The surface covered in this work was a shallow, largely helical face of a bacterial protein, the ketopantoate reductase C-terminal domain-containing protein. Its centre is nonpolar and aromatic, a short proline-bearing loop borders one side, and lysines and an arginine line its edges. The binder was an 88-residue helical minibinder. Every structure described here was a computed model, and whether a mutation strengthened, weakened or preserved binding was likewise decided by computation, not by experiment.

The target sequence was: MKILKNPFWEKFLLISAFSGVGAVTRVPIGIIRSFPETRKLLNDAMKEVMQVANARGVNLDQISLKKTWDFFDNLPPQGTASMQRDIMDGKPSELESQTGTIVRYGKESNVPTPINTFIYNSLLPVEKIARGLLNIAG

The starting binder sequence was: GSILQQIVQNFFEGALFFPDADDFVKEIKKVLKDIKKNPDTSDKKEVIQLLKFLLVALDFFEDVNDVDDEEINKLKKEIKKLLKKVKN

Predicted complex (target, then binder):
Amino acid sequence: MKILKNPFWEKFLLISAFSGVGAVTRVPIGIIRSFPETRKLLNDAMKEVMQVANARGVNLDQISLKKTWDFFDNLPPQGTASMQRDIMDGKPSELESQTGTIVRYGKESNVPTPINTFIYNSLLPVEKIARGLLNIAG
Amino acid sequence: GSILQQIVQNFFEGALFFPDADDFVKEIKKVLKDIKKNPDTSDKKEVIQLLKFLLVALDFFEDVNDVDDEEINKLKKEIKKLLKKVKN
């Protein structure tokens, strides 16, 4: 008998971590996964998502992490996330619904999300500028 | 080349948003049809990379979608056969 996992959280683990790290690094997956510092960043960002999911009753474990890395390691090297591309283009993005969700759920569940919080805080000003909610007047 | 990389990028983003297992399978079949249509006009390395990625994607989405295991296994066999053919 298969143990059914929440399909939202399995996909969200992949999307949210890749999107956040991609947006702050501004490079495609080929560089992220091969440069030791950004590979660790992506791995640690994913671990935070897994901890938030587990605190909310969704079992994400080392099998989930391994499957997600198999996906990233086999993705064509030029691959970028849509949130990453929107932010790089100065357009409104999915920042609030993706990285923002991890940060909010972490607070609600008393799960530390220092990496995703840094990413969210770093991208929030450019997101507000893209949405016309903040001007760059100094 | 770059056309096949665009097809894989679009599949990646589409597959993450597919709520229905039938739509996921249909997209895989479209990608395989495009690869078969031009087997000698693309960089062998890119085609091999693309086929290996599709196997990994099928494994990933098989676990998160309630798809027919028989149809997924049929697609995996088709991809593996294509992979052997491209490698010579």

In the starting model, two binder helices and the loop after the first carried the interface. Binder Phe12, Phe53, Val56 and Phe60 surrounded target Phe71, with target Leu14, Asn74, Leu75 and Pro76 close by. Around this core, binder Glu13 formed a salt bridge with target Arg85, and binder Asp63 formed one with target Lys67.

The first design combined E13F, on helix 1, with F53Y, on helix 3. For this pair, the model expected binding to fall. Glu13 had paired with target Arg85, while Phe53 had rested against target Phe71, Asn74, Leu75 and Pro76. The variant could not be placed with confidence, so its new contacts are unknown. Phenylalanine cannot pair with arginine through charge, which may have contributed, but the two mutations were not separated. The starting binder remained the working design.

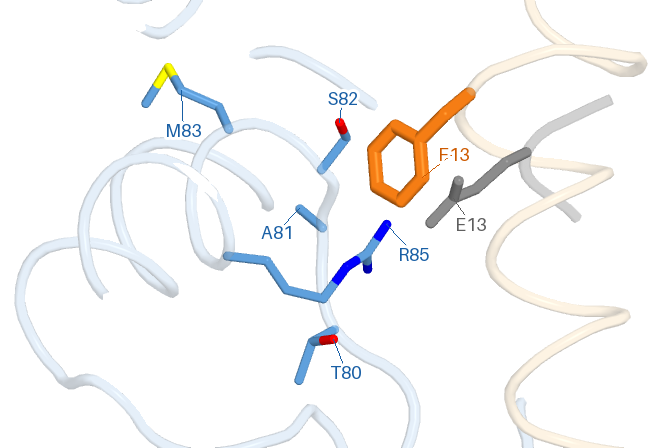
Binder mutation E13F, with the old side chain in gray, the new one in orange and target residues including Thr80, Ser82 and Arg85 in blue. Throughout, dashed lines are the polar contacts of just the one model drawn; some don't hold up in repeat predictions, and the text doesn't count them.

The second design carried F18S, in the loop after helix 1, and S42I, in a loop away from the target. What the pair did to predicted binding, relative to the working design, was improve it. Phe18 had only grazed target Lys11, and Ser18 did the same; residue 42 had no steady target contact before or after. Binder Phe12 gained a contact with target Ile15, but the contacts do not show which mutation helped. Serine may simply suit an exposed position better than phenylalanine. Both mutations were carried forward.

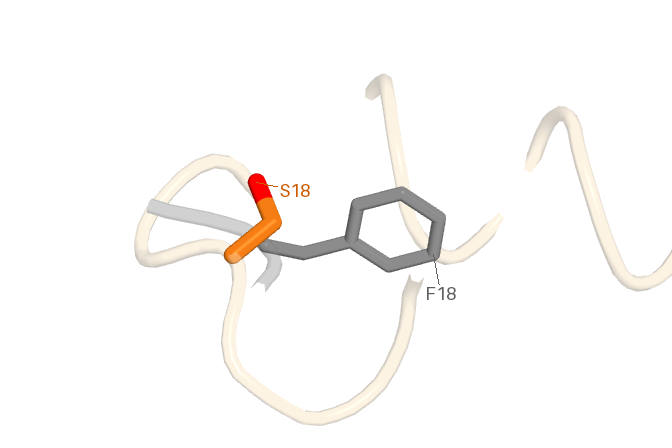
Binder mutation F18S, at a position with no target residue close enough to be drawn.

Four mutations followed together: Q5L on helix 1, L16K and S18D in the loop, and F60E on helix 3. Their likely effect was that binding became much weaker. In the working design, Gln5 lay against target Gln78, Leu16 against target Phe71, and Phe60 against target Leu14 and Phe71. No reliable pose was obtained for the variant. Charged groups at 16 and 60 would be poorly matched to those nonpolar neighbours, a plausible reason for the large predicted loss, though the share of each mutation is unknown. The working design was kept.

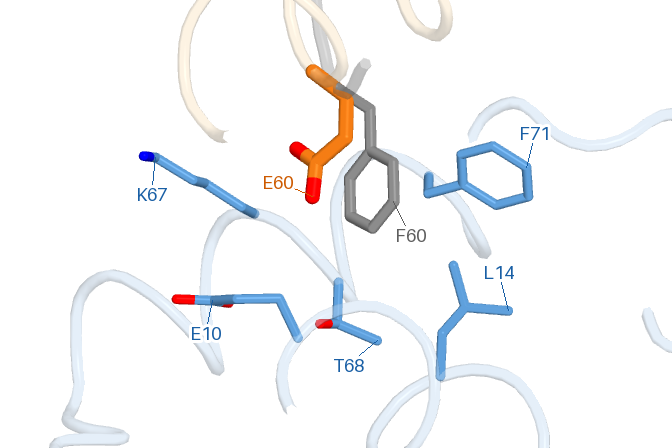
Binder mutation F60E, laid onto the earlier design's pose, near target Glu10, Leu14, Lys67 and Phe71.

Two neighbouring positions on helix 1 were then changed, as Q9E and E13Q. Introduced into this binder, the pair was a predicted setback for binding. Gln9 had hydrogen-bonded to target Thr80 and touched target Arg85; Glu9 kept only the arginine contact. Glu13, which in the working design hydrogen-bonded to target Ser82, became a glutamine that just reached Arg85. The lost hydrogen bonds probably mattered, but the design does not show which counted more. Neither mutation was retained.

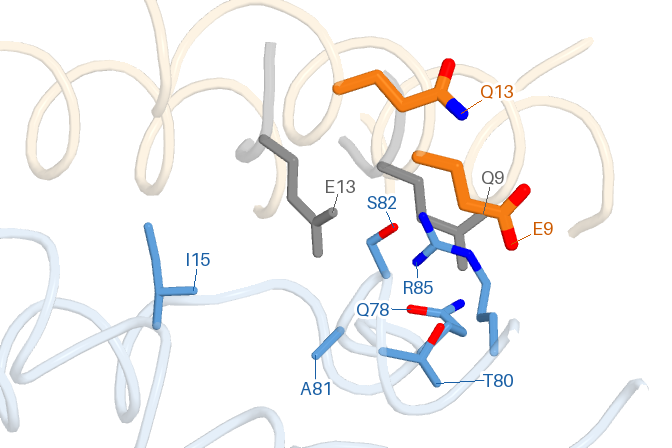
Binder mutations Q9E and E13Q, near target Thr80, Ser82 and Arg85.

The next design paired V8A with E13R, both on helix 1. With these introduced, binding to the target was predicted to weaken. Ala8 still touched target Pro76, as Val8 had, although with a smaller side chain. At 13, the hydrogen bond to target Ser82 disappeared and the new arginine sat close to target Arg85. Repulsion between like charges is the likelier explanation, though the loss of bulk at 8 cannot be excluded. The working design stood.

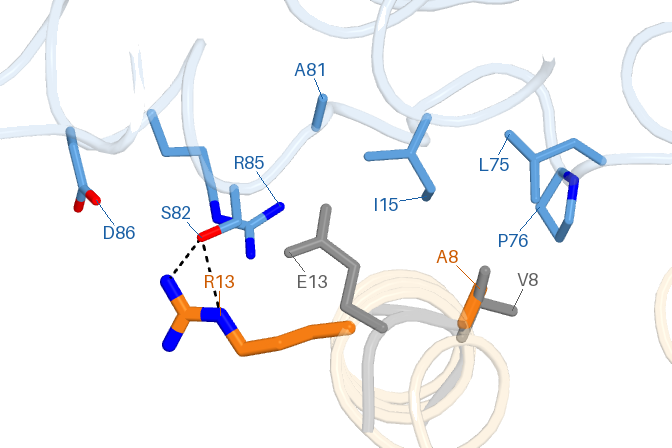
Binder mutations V8A and E13R, near target Pro76, Ser82 and Arg85.

Position 13 changed again in a design with E13A and A57L, the latter on helix 3. For this pair, the model expected binding to fall sharply. Glu13 had contacted target Ser82, whereas Ala57 had made only slight contact with target Phe71. The pose was too uncertain to show what replaced these contacts. Alanine cannot supply the charge or hydrogen bonding of glutamate, but the larger leucine at 57 may also have disturbed the fit. Both were dropped.

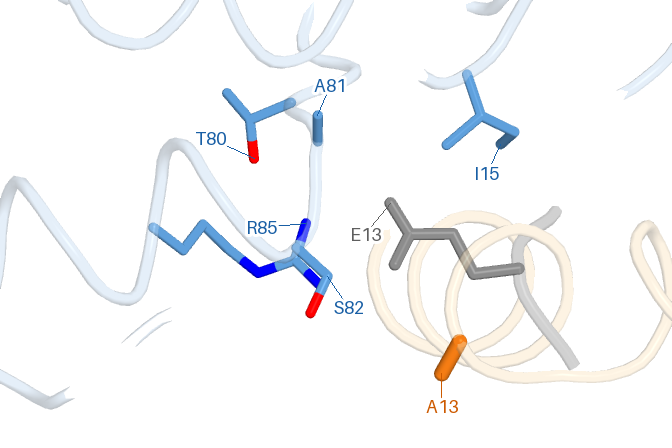
Binder mutation E13A, near target Thr80, Ser82 and Arg85.

Another design joined E13K on helix 1, L16E and F17L in the loop, and F53L on helix 3. What this set did to predicted binding, relative to the working design, was reduce it greatly. Leu16 had covered target Phe71, Phe17 had touched target Lys11 and Ile15, and Phe53 had met target Phe71, Asn74, Leu75 and Pro76. No dependable pose emerged. Lysine at 13 would place positive charge near target Arg85, one likely problem among four inseparable changes. The working design was unchanged.

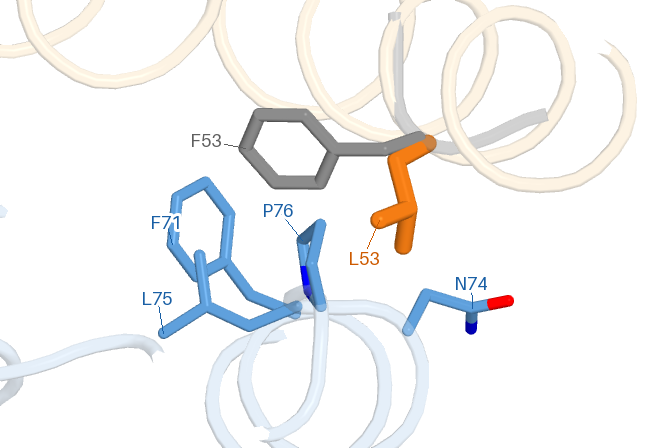
Binder mutation F53L, laid onto the earlier design's pose, near target Phe71, Asn74, Leu75 and Pro76.

Tryptophan was then placed at two positions, by Q9W on helix 1 and F53W on helix 3. The likely effect was that binding became weaker. Trp9 gained contacts with target Phe18 and Ala81, kept Arg85, and hydrogen-bonded to the backbone of Thr80. Trp53 kept target Phe71, Leu75 and Pro76 but lost Asn74, and binder Phe12 lost target Phe18. The added contact at 9 therefore did not translate into stronger predicted binding; the bulk of the two tryptophans may have disturbed the surrounding fit. Neither was adopted.

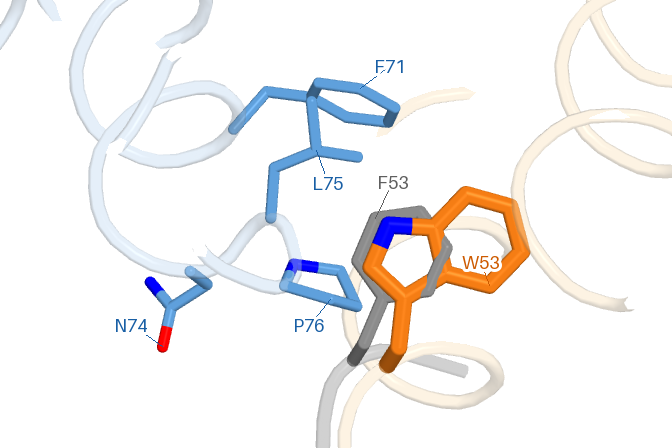
Binder mutation F53W, near target Phe71, Asn74, Leu75 and Pro76.

On helix 3, F60H was combined with D63E. Introduced into this binder, the pair was a predicted setback for binding. His60 kept target Phe71 but lost Leu14, whereas Glu63 preserved the salt bridge with target Lys67 and added one with Lys5. The extra salt bridge evidently did not compensate in the model. Histidine is smaller and more polar than phenylalanine, which may explain the poorer result beside Leu14. The working design was retained.

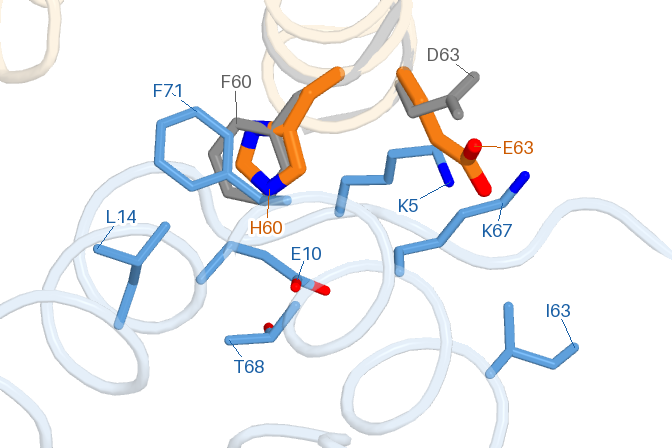
Binder mutations F60H and D63E, near target Lys5, Leu14, Lys67 and Phe71.

Position 60 was varied once more, with F60V, alongside N65Q in the loop after helix 3. With both introduced, binding to the target was predicted to weaken greatly. Val60 lost target Leu14 and Phe71 and touched Lys67 instead. Binder Phe61 moved onto Lys11, Leu14 and Phe71, while Asp63 lost its packing against Lys67. Gln65, like Asn65, made only marginal contact. Valine was probably too small to fill the space left by the aromatic ring. Neither mutation was carried forward.

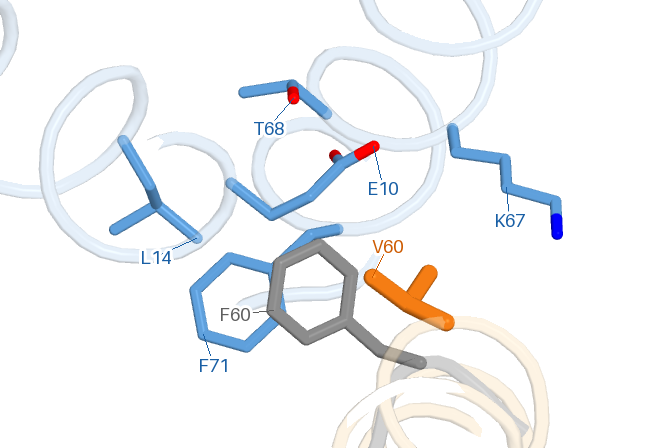
Binder mutation F60V, near target Glu10, Leu14, Lys67 and Phe71.

The following design held Q9M on helix 1 and F53I on helix 3. For this pair, the model expected binding to fall sharply. Gln9 had hydrogen-bonded to target Thr80, and Phe53 had covered target Phe71, Asn74, Leu75 and Pro76. The new contacts could not be read from an uncertain pose. Methionine lacks glutamine's hydrogen-bonding amide and isoleucine lacks an aromatic ring; either loss may have contributed. The working design remained in place.

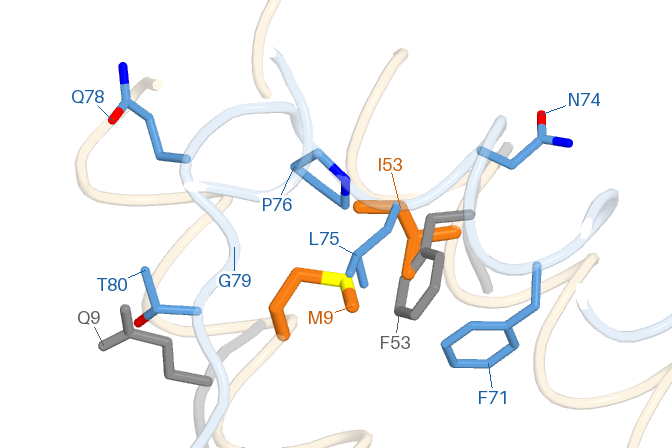
Binder mutations Q9M and F53I, laid onto the earlier design's pose, near target Phe71, Pro76 and Thr80.

E13Q then returned, this time with V56N on helix 3. What the pair did to predicted binding, relative to the working design, was reduce it greatly. Glu13 had bonded to target Ser82, and Val56 had lain against target Asn74, close to Phe71. The model gave no trustworthy placement of the variant. Asparagine would bring a polar group to the edge of the nonpolar core, a possible cost beyond the loss of charge at 13. Both were discarded.

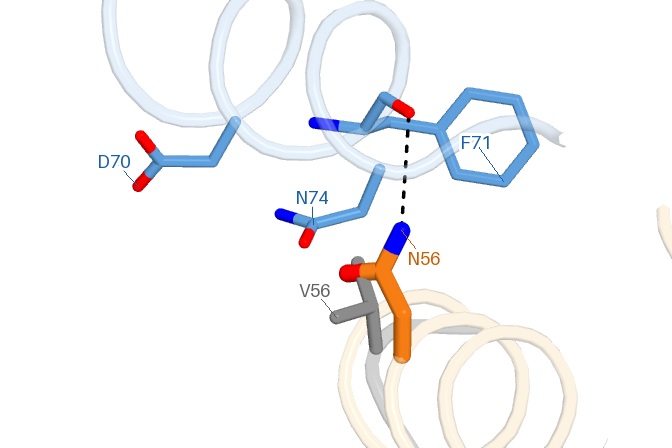
Binder mutation V56N, near target Asp70, Phe71 and Asn74.

A milder pair followed, L16M in the loop and F60Y on helix 3. Its likely effect was that binding became neither stronger nor weaker. Met16 kept the contact with target Phe71. Tyr60 kept target Leu14 and Phe71 and added a hydrogen bond to the backbone of Glu10. Both replacements preserved the nonpolar contacts, which probably explains the steady prediction. With no gain, the pair was not adopted.

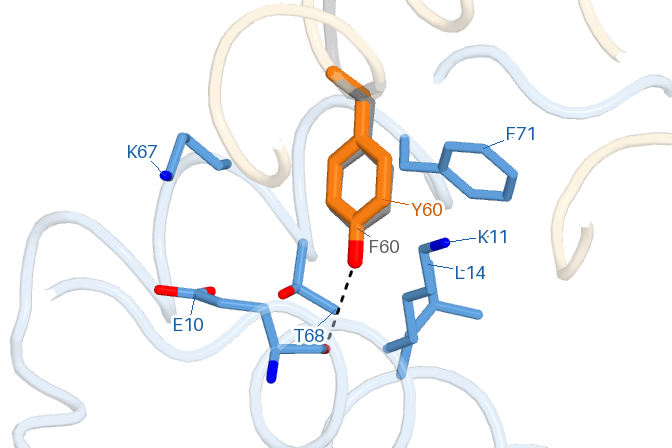
Binder mutation F60Y, near target Glu10, Leu14, Lys67 and Phe71.

The next design contained Q5I on helix 1, P39I on helix 2, F60W on helix 3 and N65E in the following loop. Introduced into this binder, the set was a predicted improvement for binding. Ile5 still touched target Gln78, and residue 39 had no steady target contact in either form. Trp60 held Leu14 and Phe71 and extended to Lys11 and Lys67, while Glu65 lay against Pro7 and formed a salt bridge with Lys11. The larger aromatic surface and the new charge pair are plausible sources of the gain, but no variant isolated them. All four mutations entered the working design.

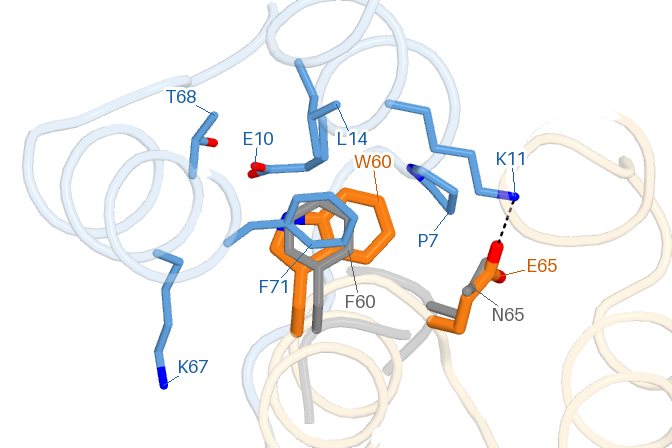
Binder mutations F60W and N65E, near target Pro7, Lys11, Leu14 and Phe71.

Against this background, V64A on helix 3 was joined with E65L in the adjoining loop. With the pair introduced, binding to the target was predicted to weaken. Ala64 still touched target Glu10, and Leu65 still touched Pro7, but the salt bridge between residue 65 and target Lys11 was gone. Binder Phe17 also lost its Lys11 contact. Removal of the negative charge at 65 is a likely reason, though the smaller residue at 64 may have added to it. Neither was kept.

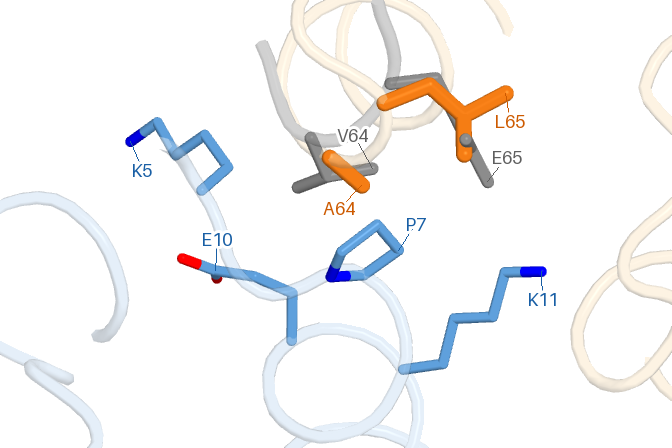
Binder mutations V64A and E65L, near target Lys5, Pro7, Glu10 and Lys11.

L16K was then tested with D63L on helix 3. For this pair, the model expected binding to fall. Lys16 lost target Phe71 and only brushed Ile15, while Leu63 still lay against Lys67, as Asp63 had. Binder Phe17 again lost target Lys11. Leucine cannot offer the negative charge that suits a lysine, and lysine is a poor substitute for leucine beside Phe71; the two effects were not separated. The working design was unchanged.

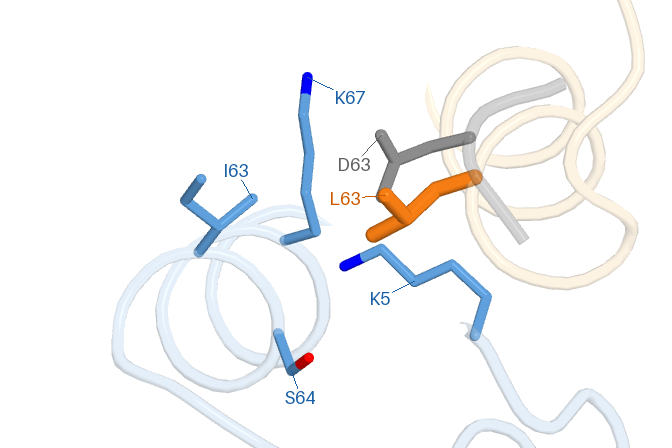
Binder mutation D63L, near target Lys5, Ile63 and Lys67.

A wider set combined L16M in the loop, A57E and E62A on helix 3, and D66S in the loop beyond it. What it did to predicted binding, relative to the working design, was reduce it greatly. Leu16 had met target Phe71, Ala57 had barely reached the same residue, the backbone of Glu62 had hydrogen-bonded to target Lys2, and Asp66 had touched Leu4. The resulting pose was unreliable. A charge at 57, near Phe71, may have been unfavorable, but the source of the loss remains uncertain. The set was rejected.

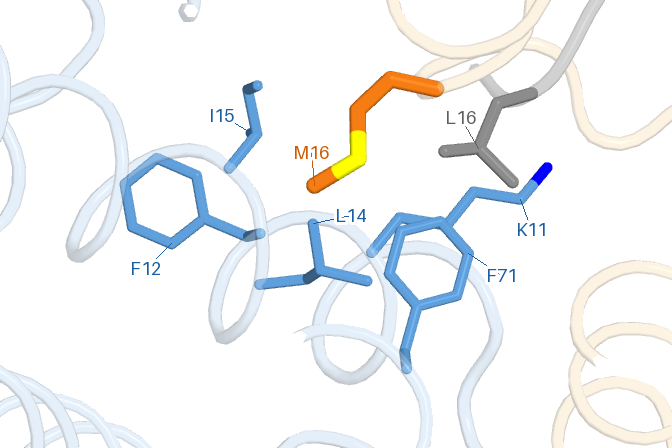
Binder mutation L16M, laid onto the earlier design's pose, near target Lys11, Leu14, Ile15 and Phe71.

L16Y was next paired with D69A on helix 4. The likely effect was that binding became weaker. Tyr16 exchanged target Phe71 for Ile15, and residue 69 had no steady target contact in either form. Elsewhere, binder Phe17 lost Lys11 and Glu65 lost Pro7, although Trp60 gained Glu10 and Phe61 gained Lys11. The bulkier, more polar tyrosine probably fitted less well than leucine. The working design was kept.

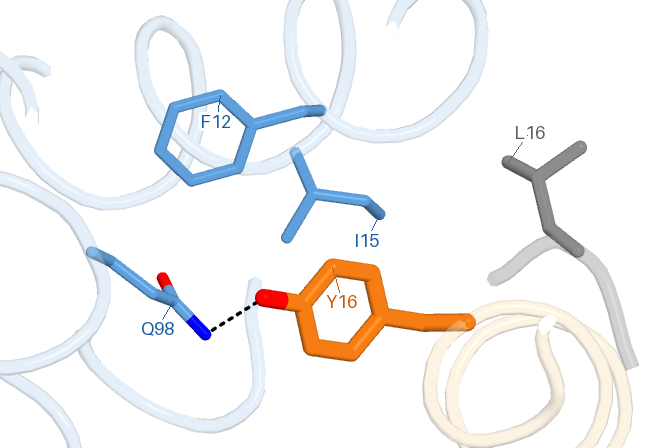
Binder mutation L16Y, with the old binder laid onto the new pose, near target Phe12, Ile15 and Gln98.

F17L in the loop was then combined with V64I on helix 3. Introduced into this binder, the pair was a predicted improvement for binding. Leu17 kept target Ile15 but gave up Lys11, whereas Ile64 kept Glu10 and added Lys11. Binder Asp63 also gained a salt bridge with target Lys5. The larger side chain at 64 may have helped, but the contribution of F17L was not isolated. Both mutations were carried forward.

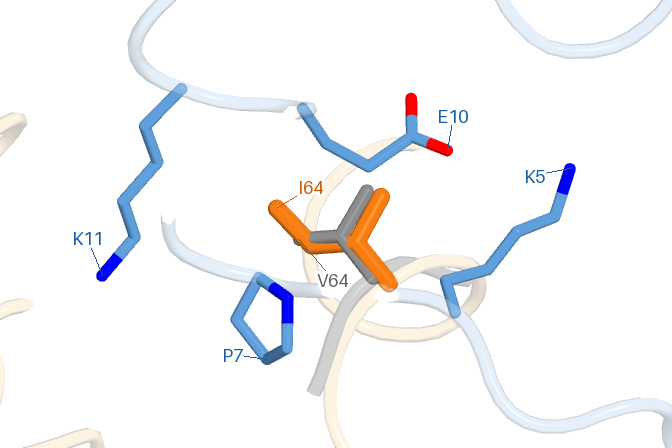
Binder mutation V64I, near target Lys5, Pro7, Glu10 and Lys11.

This last working design was the overall best, with predicted binding far stronger than that of the starting binder. It carried Q5I, F17L, F18S, P39I, S42I, F60W, V64I and N65E.

The final binder sequence was: GSILIQIVQNFFEGALLSPDADDFVKEIKKVLKDIKKNIDTIDKKEVIQLLKFLLVALDWFEDIEDVDDEEINKLKKEIKKLLKKVKN

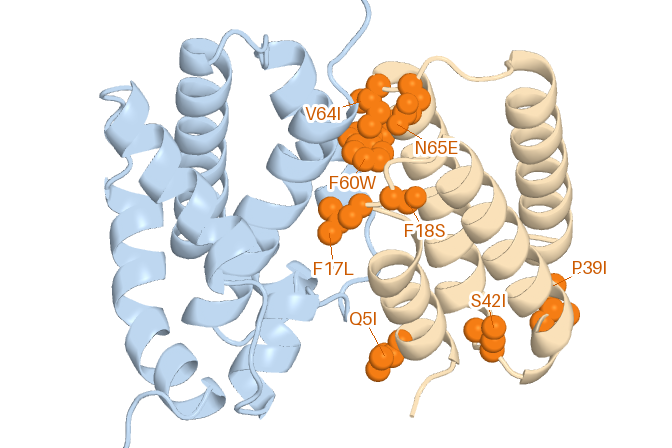
The whole final complex, with the target in pale blue, the binder in pale orange, and the side chains that differ from the start shown as orange spheres.

Taken together, the predictions favored a binder that covers target Phe71 with nonpolar side chains and meets the charged rim with opposite charge. Position 60 gave the clearest pattern: tryptophan appeared in an improved design and tyrosine in a neutral one, whereas histidine, valine and glutamate all appeared in weaker ones. A large aromatic residue is therefore favored there. Phenylalanine at 53 was best left alone, since tyrosine, leucine, tryptophan and isoleucine all accompanied losses. Leucine suited position 16; methionine was tolerated once, but lysine, glutamate and tyrosine were not favored. Isoleucine at 64 looked promising.

At the rim, glutamate was preferred at 13, near target Ser82 and Arg85, over every replacement tried, and glutamine at 9 likewise. Acidic residues at 63 and 65 suited target Lys5, Lys11 and Lys67, although D63E brought no gain alongside F60H. The predictions advise against positive charge near Arg85, charged groups against the nonpolar core, and added bulk valued only for its extra contacts. Because every design combined mutations, these preferences remain provisional for individual positions, and whether the final binder truly binds is unknown.